Client: The surface my minibinder covers is a stretch of strands and adjoining loops on a MaoC-like domain-containing protein from Aliidongia.

Target: MIFTPPAVPVTPVRGFEELSVGQRFQLGSVTLDRSDTIGFARDFDPQPFHLDDAAAASSMFGQLVASGMHTISAIFGLSVRSGVLKECNLGGSGMTDVKWVRPVRPGDVLSLELTVLNLIPSTRRPDRGTVHIRYDVTNQEDQPTLSLVLHHIVARV

Starting binder: SKKLTDEDILEIVESTAESLVQILNGDDDDDYGDDDDDDAEEALEQMARNLSEFLENNVNDEALKKAIKALLAIIKAILAKLKQ

Predicted starting complex, target first:
């Protein structure tokens, strides 16, 4: 996989209190090459249309496509590499509303934007809170491919 | 950065409503099962402030303003009951 940083560098968020509902981050892109696509699918999603060109040609996709599970992992890796939460991340509590909107092909460039949906102070721990962040993924033609919501546990400053 | 769409705003409202249910049920999973005292009142107060700032700075559509104000009214009613 090839990770490309955003044109405007991302300033890391220092903690829960520096986030605002509706805040957005553009986090750059990731490119899935053919060998990565097959390698991931071999271990984690060994469907014929992720592994074999002839099988994929006969499938509803018409050509080799990446596993949807791979695209989630790739865009999450992109978010981590961006460093946007590197100074405050404590973990995660869930993932909701996963939608695979469009197939991803080897060589596609996946661009990531985050939107802060909600900021939930911990009711039990004063040192942390939960951030609901929507991940929006578009391809090189500005077409949606994937959306999901991650629940990030982050430290308070 | 891109301007928030009406769908973005509706999803913010939905996430807020879901978290209210979690807080009222005592369903807080950000400490991986630790058993500490709850402070739902402070959490709801902060959520109301965050949502009020969002409304003031990001929402121009009158129907969406009305929906967010209704959600704020619900939060404030819950706070008033908790403070009795």
């Amino acid at each position: 996989m090839i990770f490309t940083p955003p044109a405007v560098p991302v300033t890391p968020v220092r903690g829960f209190e520096e986030l605002s509902v509706g805040q957005r981050f553009q986090l750059g892109s990731v490119t899935l090459d053919r060998s990565d696509t097959i390698g991931f699918a071999r271990d984690f999603d060994p469907q014929p249309f992720h592994l074999d060109d002839a099988a994929a040609a006969s499938s509803m996709f018409g050509q080799l496509v990446a596993s949807g599970m791979h695209t989630i992992s790739a865009i999450f890796g992109l978010s981590v590499r961006s460093g946007v939460l590197k100074e405050c991340n404590l973990g995660g509590s869930g993932m909701t509303d996963v939608k695979w909107v469009r197939p991803v092909r080897p060589g596609d460039v996946l661009s990531l934007e985050l939107t802060v949906l909600n900021l939930i102070p911990s009711t039990r721990r004063p040192d942390r809170g939960t951030v609901h962040i929507r991940y929006d993924v578009t391809n090189q033609e500005d077409q949606p491919t994937l959306s999901l919501v991650l629940h990030h546990i982050v430290a308070r400053v | 950065s891109k301007k928030l769409t009406d769908e973005d705003i509706l999803e913010i409202v939905e996430s807020t409503a879901e978290s209210l249910v979690q807080i009222l049920n005592g369903d807080d999973d950000d400490d991986y099962g630790d058993d500490d005292d709850d402070d739902a009142e402070e959490a709801l107060e902060q959520m109301a402030r965050n949502l009020s700032e969002f409304l003031e700075n990001n929402v121009n559509d009158e129907a969406l303003k009305k929906a967010i104000k209704a959600l704020l009214a619900i939060i404030k009613a819950i706070l008033a009951k908790l403070k009795q």

How do they meet?

Consultant: The binder's first helix crosses the strands around target L117 and N118, its acidic loop lies near target R124, R125 and R128, and its second helix touches target P121 and V21. Every structure and binding effect here is computed rather than measured.

Client: The first round changes the binder's L to W at position 4, E to R at 11, Y to F at 32 and D to P at 39. Does that favour binding or disfavour it?

Consultant: Strongly disfavours it, in the prediction, with no reliable pose. Binder E11 had a salt bridge to target R134, which arginine might repel, though any of the four could be responsible.

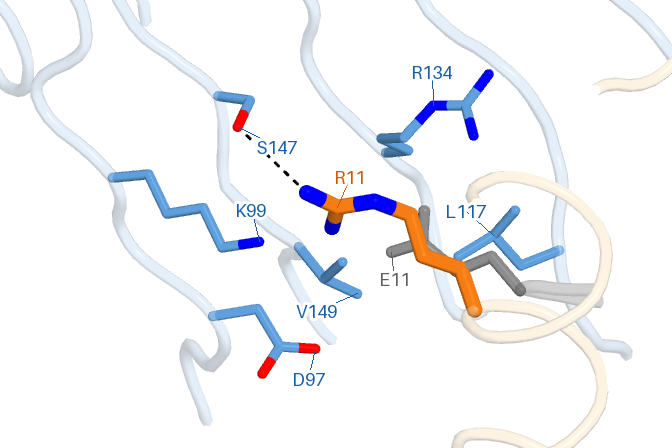
E to R at position 11 near target D97, L117 and R134, with the old side chain gray, the new orange and target residues blue. The close-ups each come from a single predicted structure, whose polar contacts are dashed; the text goes by what most predictions agree on, which may be fewer bonds.

Client: Take I to V at position 12, I to M at 23, D to E at 29 and N to F at 50. Will that variant bind worse?

Consultant: Yes, it is predicted to, and its placement is uncertain. Valine may cover target V21 and L117 less fully than isoleucine.

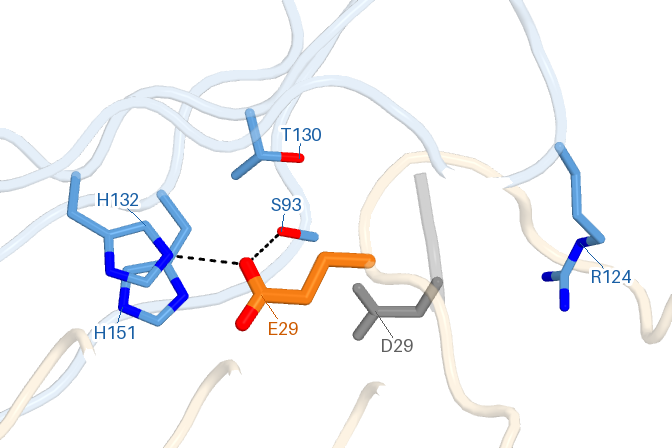
D to E at position 29 near target S93, H132 and H151.

Client: Do T to R at position 16, I to K at 23 and D to P at 37 enhance affinity?

Consultant: No, predicted affinity is greatly diminished, and no clear pose emerges. Binder I23 rested against target T123; adding positive charge near that arginine-rich loop may be costly.

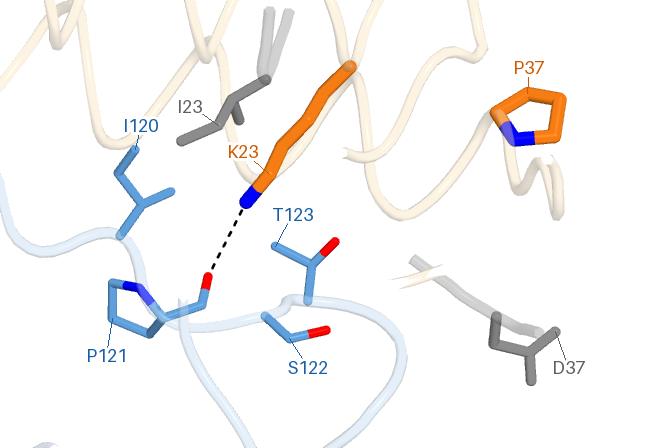
I to K at position 23 and D to P at 37 near target I120 and T123.

Client: Would K to P at position 2, T to N at 16 and D to E at 29 disrupt binding?

Consultant: No, they enhance predicted binding, so this becomes the parent, the design that later mutations build on. Position 2 loses a backbone hydrogen bond with target R24, but binder N16 gains a hydrogen bond to the backbone of target L117. Where aspartate only leaned on target S93, the longer E29 hydrogen-bonds to target S93, H132 and H151. Either gain could explain it.

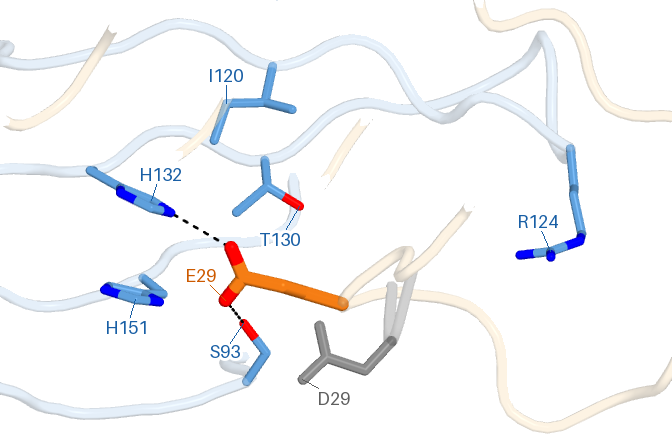
D to E at position 29 with target S93, T130, H132 and H151.

Client: With only K to E at position 3, G to Q at 26, D to N at 28 and N to L at 50, would binding remain the same?

Consultant: No, modelled binding drops sharply, leaving no dependable pose. Binder G26 and D28 both held target R124, and neutral asparagine cannot keep aspartate's salt bridge, which may matter.

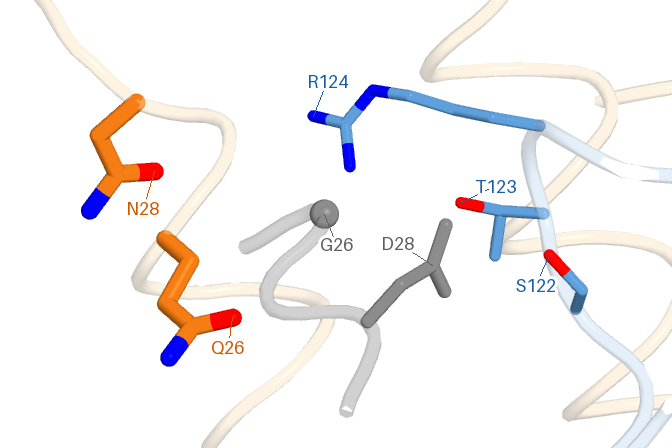
D to N at position 28 and G to Q at 26, laid onto the parent's pose, near target S122, T123 and R124.

Client: How do D to S at position 8, D to Y at 31 and E to Y at 53 affect the favourability of binding?

Consultant: It is predicted to go down. Position 8 trades salt bridges to target R24 and R134 for a hydrogen bond to R134, while position 31 leaves target R124 and R125 for I153. Those arginines probably prefer acidic partners.

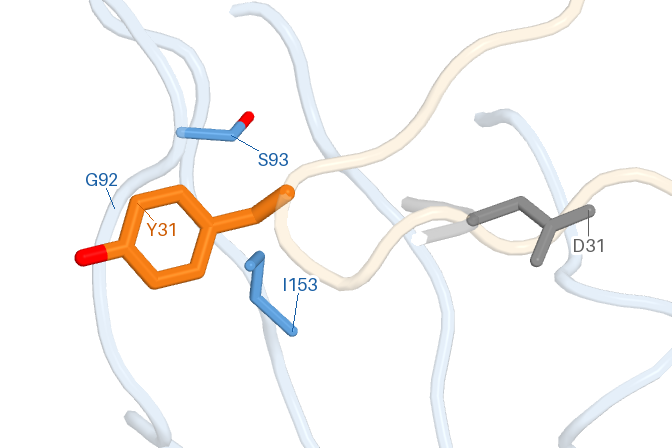
D to Y at position 31, with the parent laid onto the new pose, near target G92, S93 and I153.

Client: Do L to I at position 4, A to K at 40 and A to L at 43 favour binding?

Consultant: They are predicted to disfavour it. Positions 4 and 43 keep their partners, so local contacts explain little. Elsewhere, the first helix loses contacts with target N118 and I120.

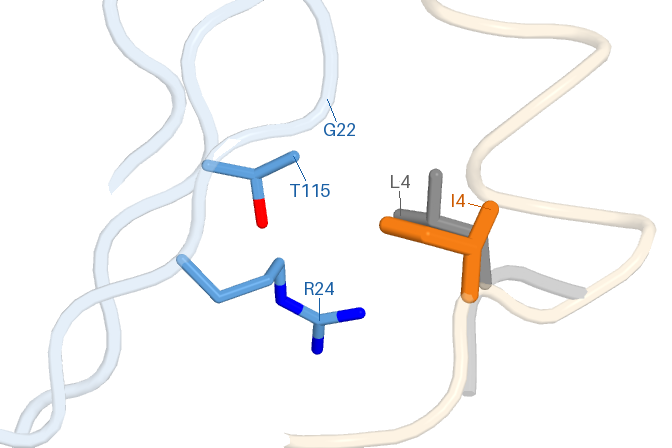
L to I at position 4 near target G22 and R24.

Client: Is a variant with S to M at position 15, D to Q at 30, D to S at 31 and A to I at 43 going to bind worse?

Consultant: Yes, worse, as modelled. Methionine replaces serine's hydrogen bonds to target N118 with packing, and positions 30 and 31 give up salt bridges to target R124, R125 and R128. Those polar losses are plausible causes.

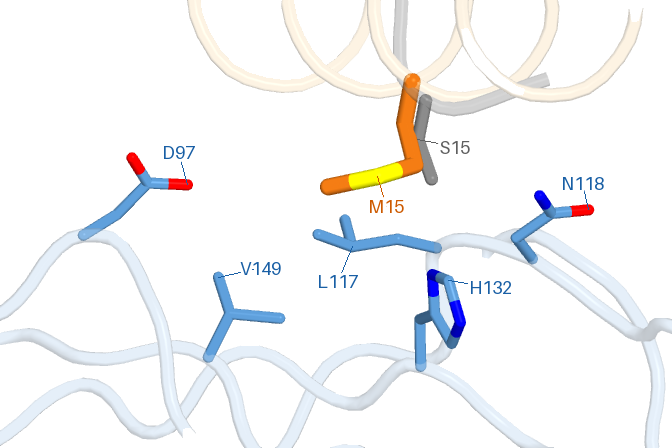
S to M at position 15 near target L117 and N118.

Client: Do P to L at position 2, I to L at 12 and E to Y at 53 enhance affinity over the parent?

Consultant: No, computed affinity is much diminished, and the pose is unresolved. Leucine branches differently from isoleucine and may fit target V21 and L117 poorly, though its effect isn't isolated.

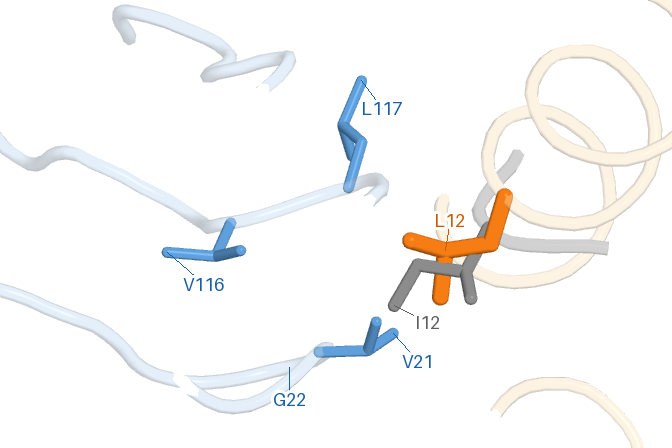
I to L at position 12 near target V21 and L117.

Client: Would L to F at position 4, E to F at 29 and G to N at 33 disrupt binding?

Consultant: Yes, severe disruption is predicted, with no trustworthy placement. Phenylalanine cannot supply glutamate's hydrogen bonds to target S93, H132 and H151, perhaps part of the cost.

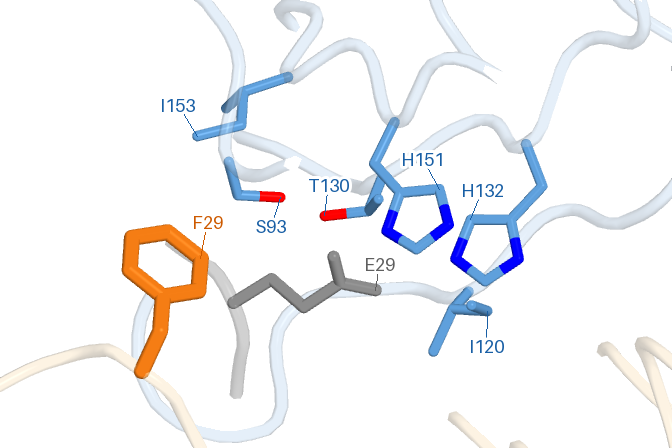
E to F at position 29 near target S93, H132 and H151.

Client: If E to N at position 11, I to S at 12 and A to I at 43 were the only differences, would binding hold?

Consultant: No, it is expected to fall steeply, and no pose is convincing. Removing the charge facing target R134 and the hydrophobic bulk against target V21 and L117 may loosen the first helix.

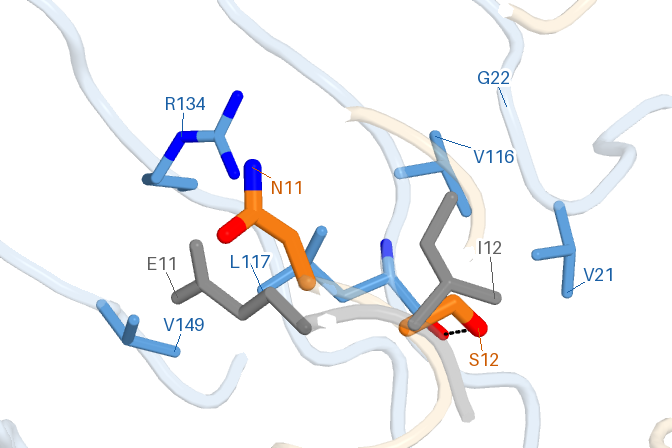
I to S at position 12 and E to N at 11 near target V21, L117 and R134.

Client: How does binding respond to I to L at position 12, I to M at 23, Q to W at 46 and E to T at 53?

Consultant: Its computed favourability goes down. Tryptophan keeps target P121 and adds target F16 and E17, while positions 12 and 23 retain their partners. Binder S15 loses a hydrogen bond to target N118, but the contacts give no clear cause.

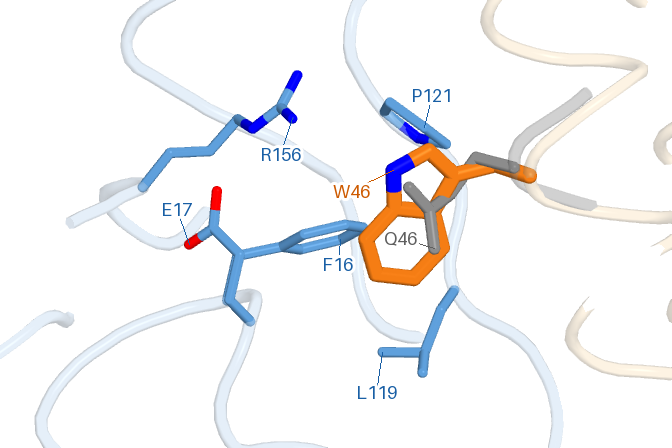
Q to W at position 46 near target F16, E17 and P121.

Client: Do E to Y at position 29, A to M at 43 and Q to R at 46 favour binding or disfavour it?

Consultant: Neither, the prediction suggests, so the parent stays. Tyrosine loses glutamate's hydrogen bonds, while binder R46 gains a salt bridge to target E17. That may compensate, or those bonds may be dispensable.

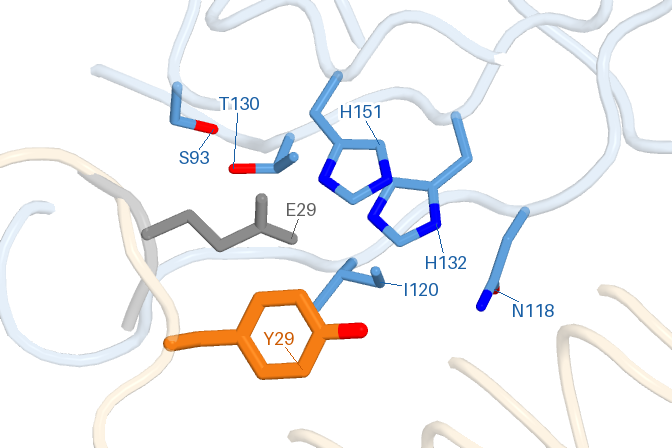
E to Y at position 29 near target S93, H132 and H151.

Client: With I to W at position 12, E to P at 29 and F to Y at 54, will it bind worse?

Consultant: Yes, far worse by prediction, without a settled pose. Binder I12 and F54 shared target V21, where larger side chains may crowd, and proline lacks glutamate's hydrogen-bonding reach.

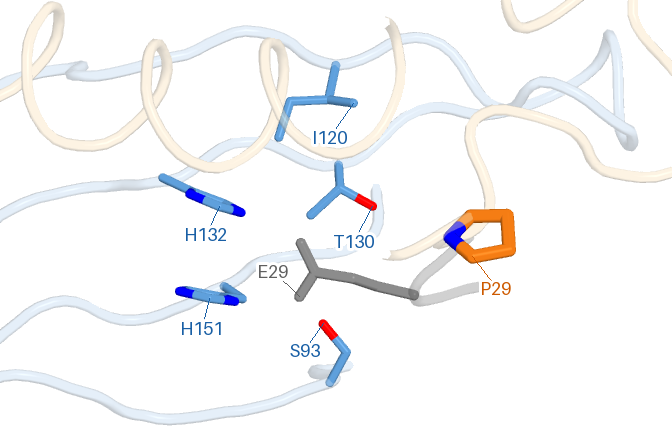
E to P at position 29, laid onto the parent's pose, near target S93, H132 and H151.

Client: Do G to D at position 33, D to G at 38 and A to P at 43 enhance affinity?

Consultant: Yes, predicted affinity is enhanced, making this the parent. Proline keeps alanine's contact with target P121 and adds T123, which position 38 now only grazes. Binder D33 merely brushes target R125, and binder E42 gains a salt bridge to target R156. The second helix may sit better, but no single mutation can be credited.

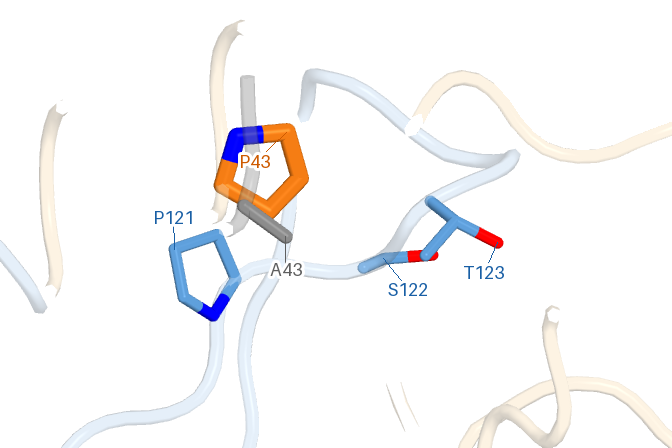
A to P at position 43 near target P121 and T123.

Client: Would D to E at position 8, E to K at 11 and E to I at 29 disrupt binding?

Consultant: Yes, modelled binding is disrupted. Lysine pairs with target D97 but sits near positive R134, which loses its salt bridges to binder positions 8 and 11. Isoleucine exchanges glutamate's hydrogen bonds for contact with target I120. The losses apparently outweigh the gains.

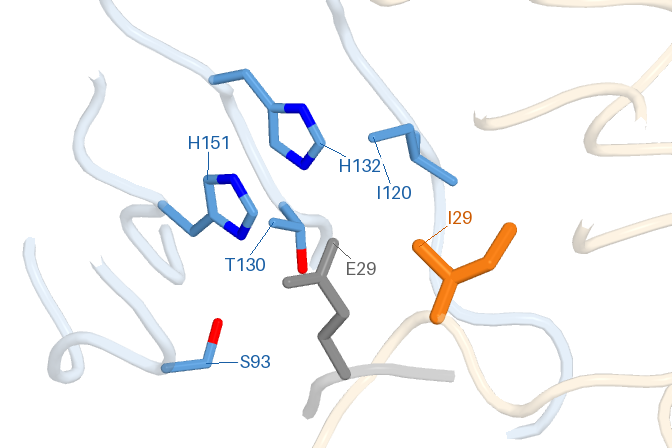
E to I at position 29 near target I120, H132 and H151.

Client: With just V to I at position 13, D to G at 35, D to G at 37 and E to A at 62, would binding remain the same?

Consultant: No, it is predicted to increase, and this becomes the parent. None of these positions does more than graze the target, before or after, so contacts don't explain it. Glycines might ease strain or repulsion within the acidic loop.

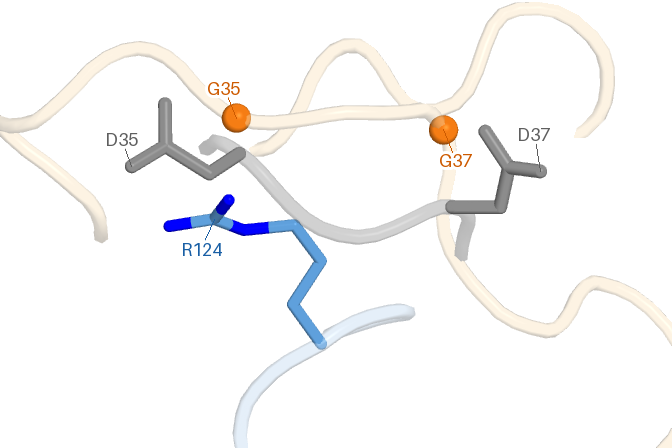
D to G at positions 35 and 37 near target R124.

Client: How do L to F at position 4, D to Y at 8 and E to H at 11 affect the favourability of binding?

Consultant: It goes far down in the prediction. Position 4 keeps its partners, and tyrosine and histidine find hydrogen bonds to target D136 and D97 respectively. These seem poor substitutes for the acids' salt bridges to target R24 and R134.

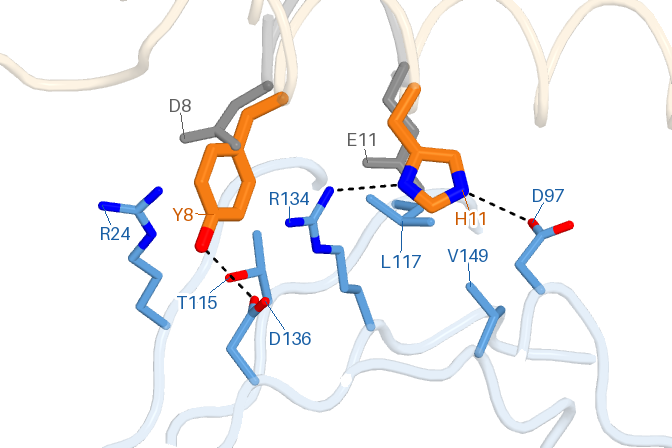
D to Y at position 8 and E to H at 11 near target R24, D97, R134 and D136.

Client: Which design is best overall?

Consultant: The one from round 17, which also carries the mutations of rounds 4 and 15. It is predicted to bind far better than the start, with a confidently modelled interface.

Final binder: SPKLTDEDILEIIESNAESLVQILNGDDEDDYDDGDGGDAEEPLEQMARNLSEFLENNVNDAALKKAIKALLAIIKAILAKLKQ

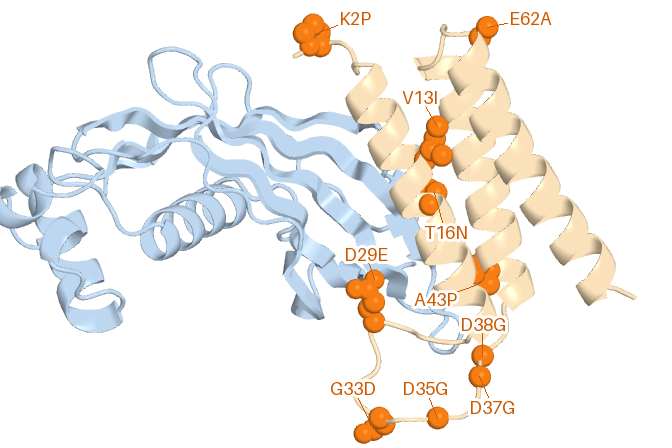
The final complex, with the target pale blue, the binder pale orange and side chains that differ from the start as orange spheres.

Client: What does this target want from a binder?

Consultant: The predictions favour acids facing its arginines: binder D8 and E11 by target R24 and R134, and binder D28, D30 and D31 along the stretch from target S122 to R128. They favour hydrophobic I12 and F54 over target V21, and small polar S15, N16 and S19 for hydrogen bonds around target L117 and N118. Glutamate at 29 suits target S93, H132 and H151, although one variant holds level without it. Proline at 43 and glycines at 35, 37 and 38 accompany gains.

They argue against removing the acids at 8, 28, 30 and 31, putting positive charge at 11, or replacing binder L4 or I12, even conservatively. Since the mutations come in groups, each of these preferences remains an inference.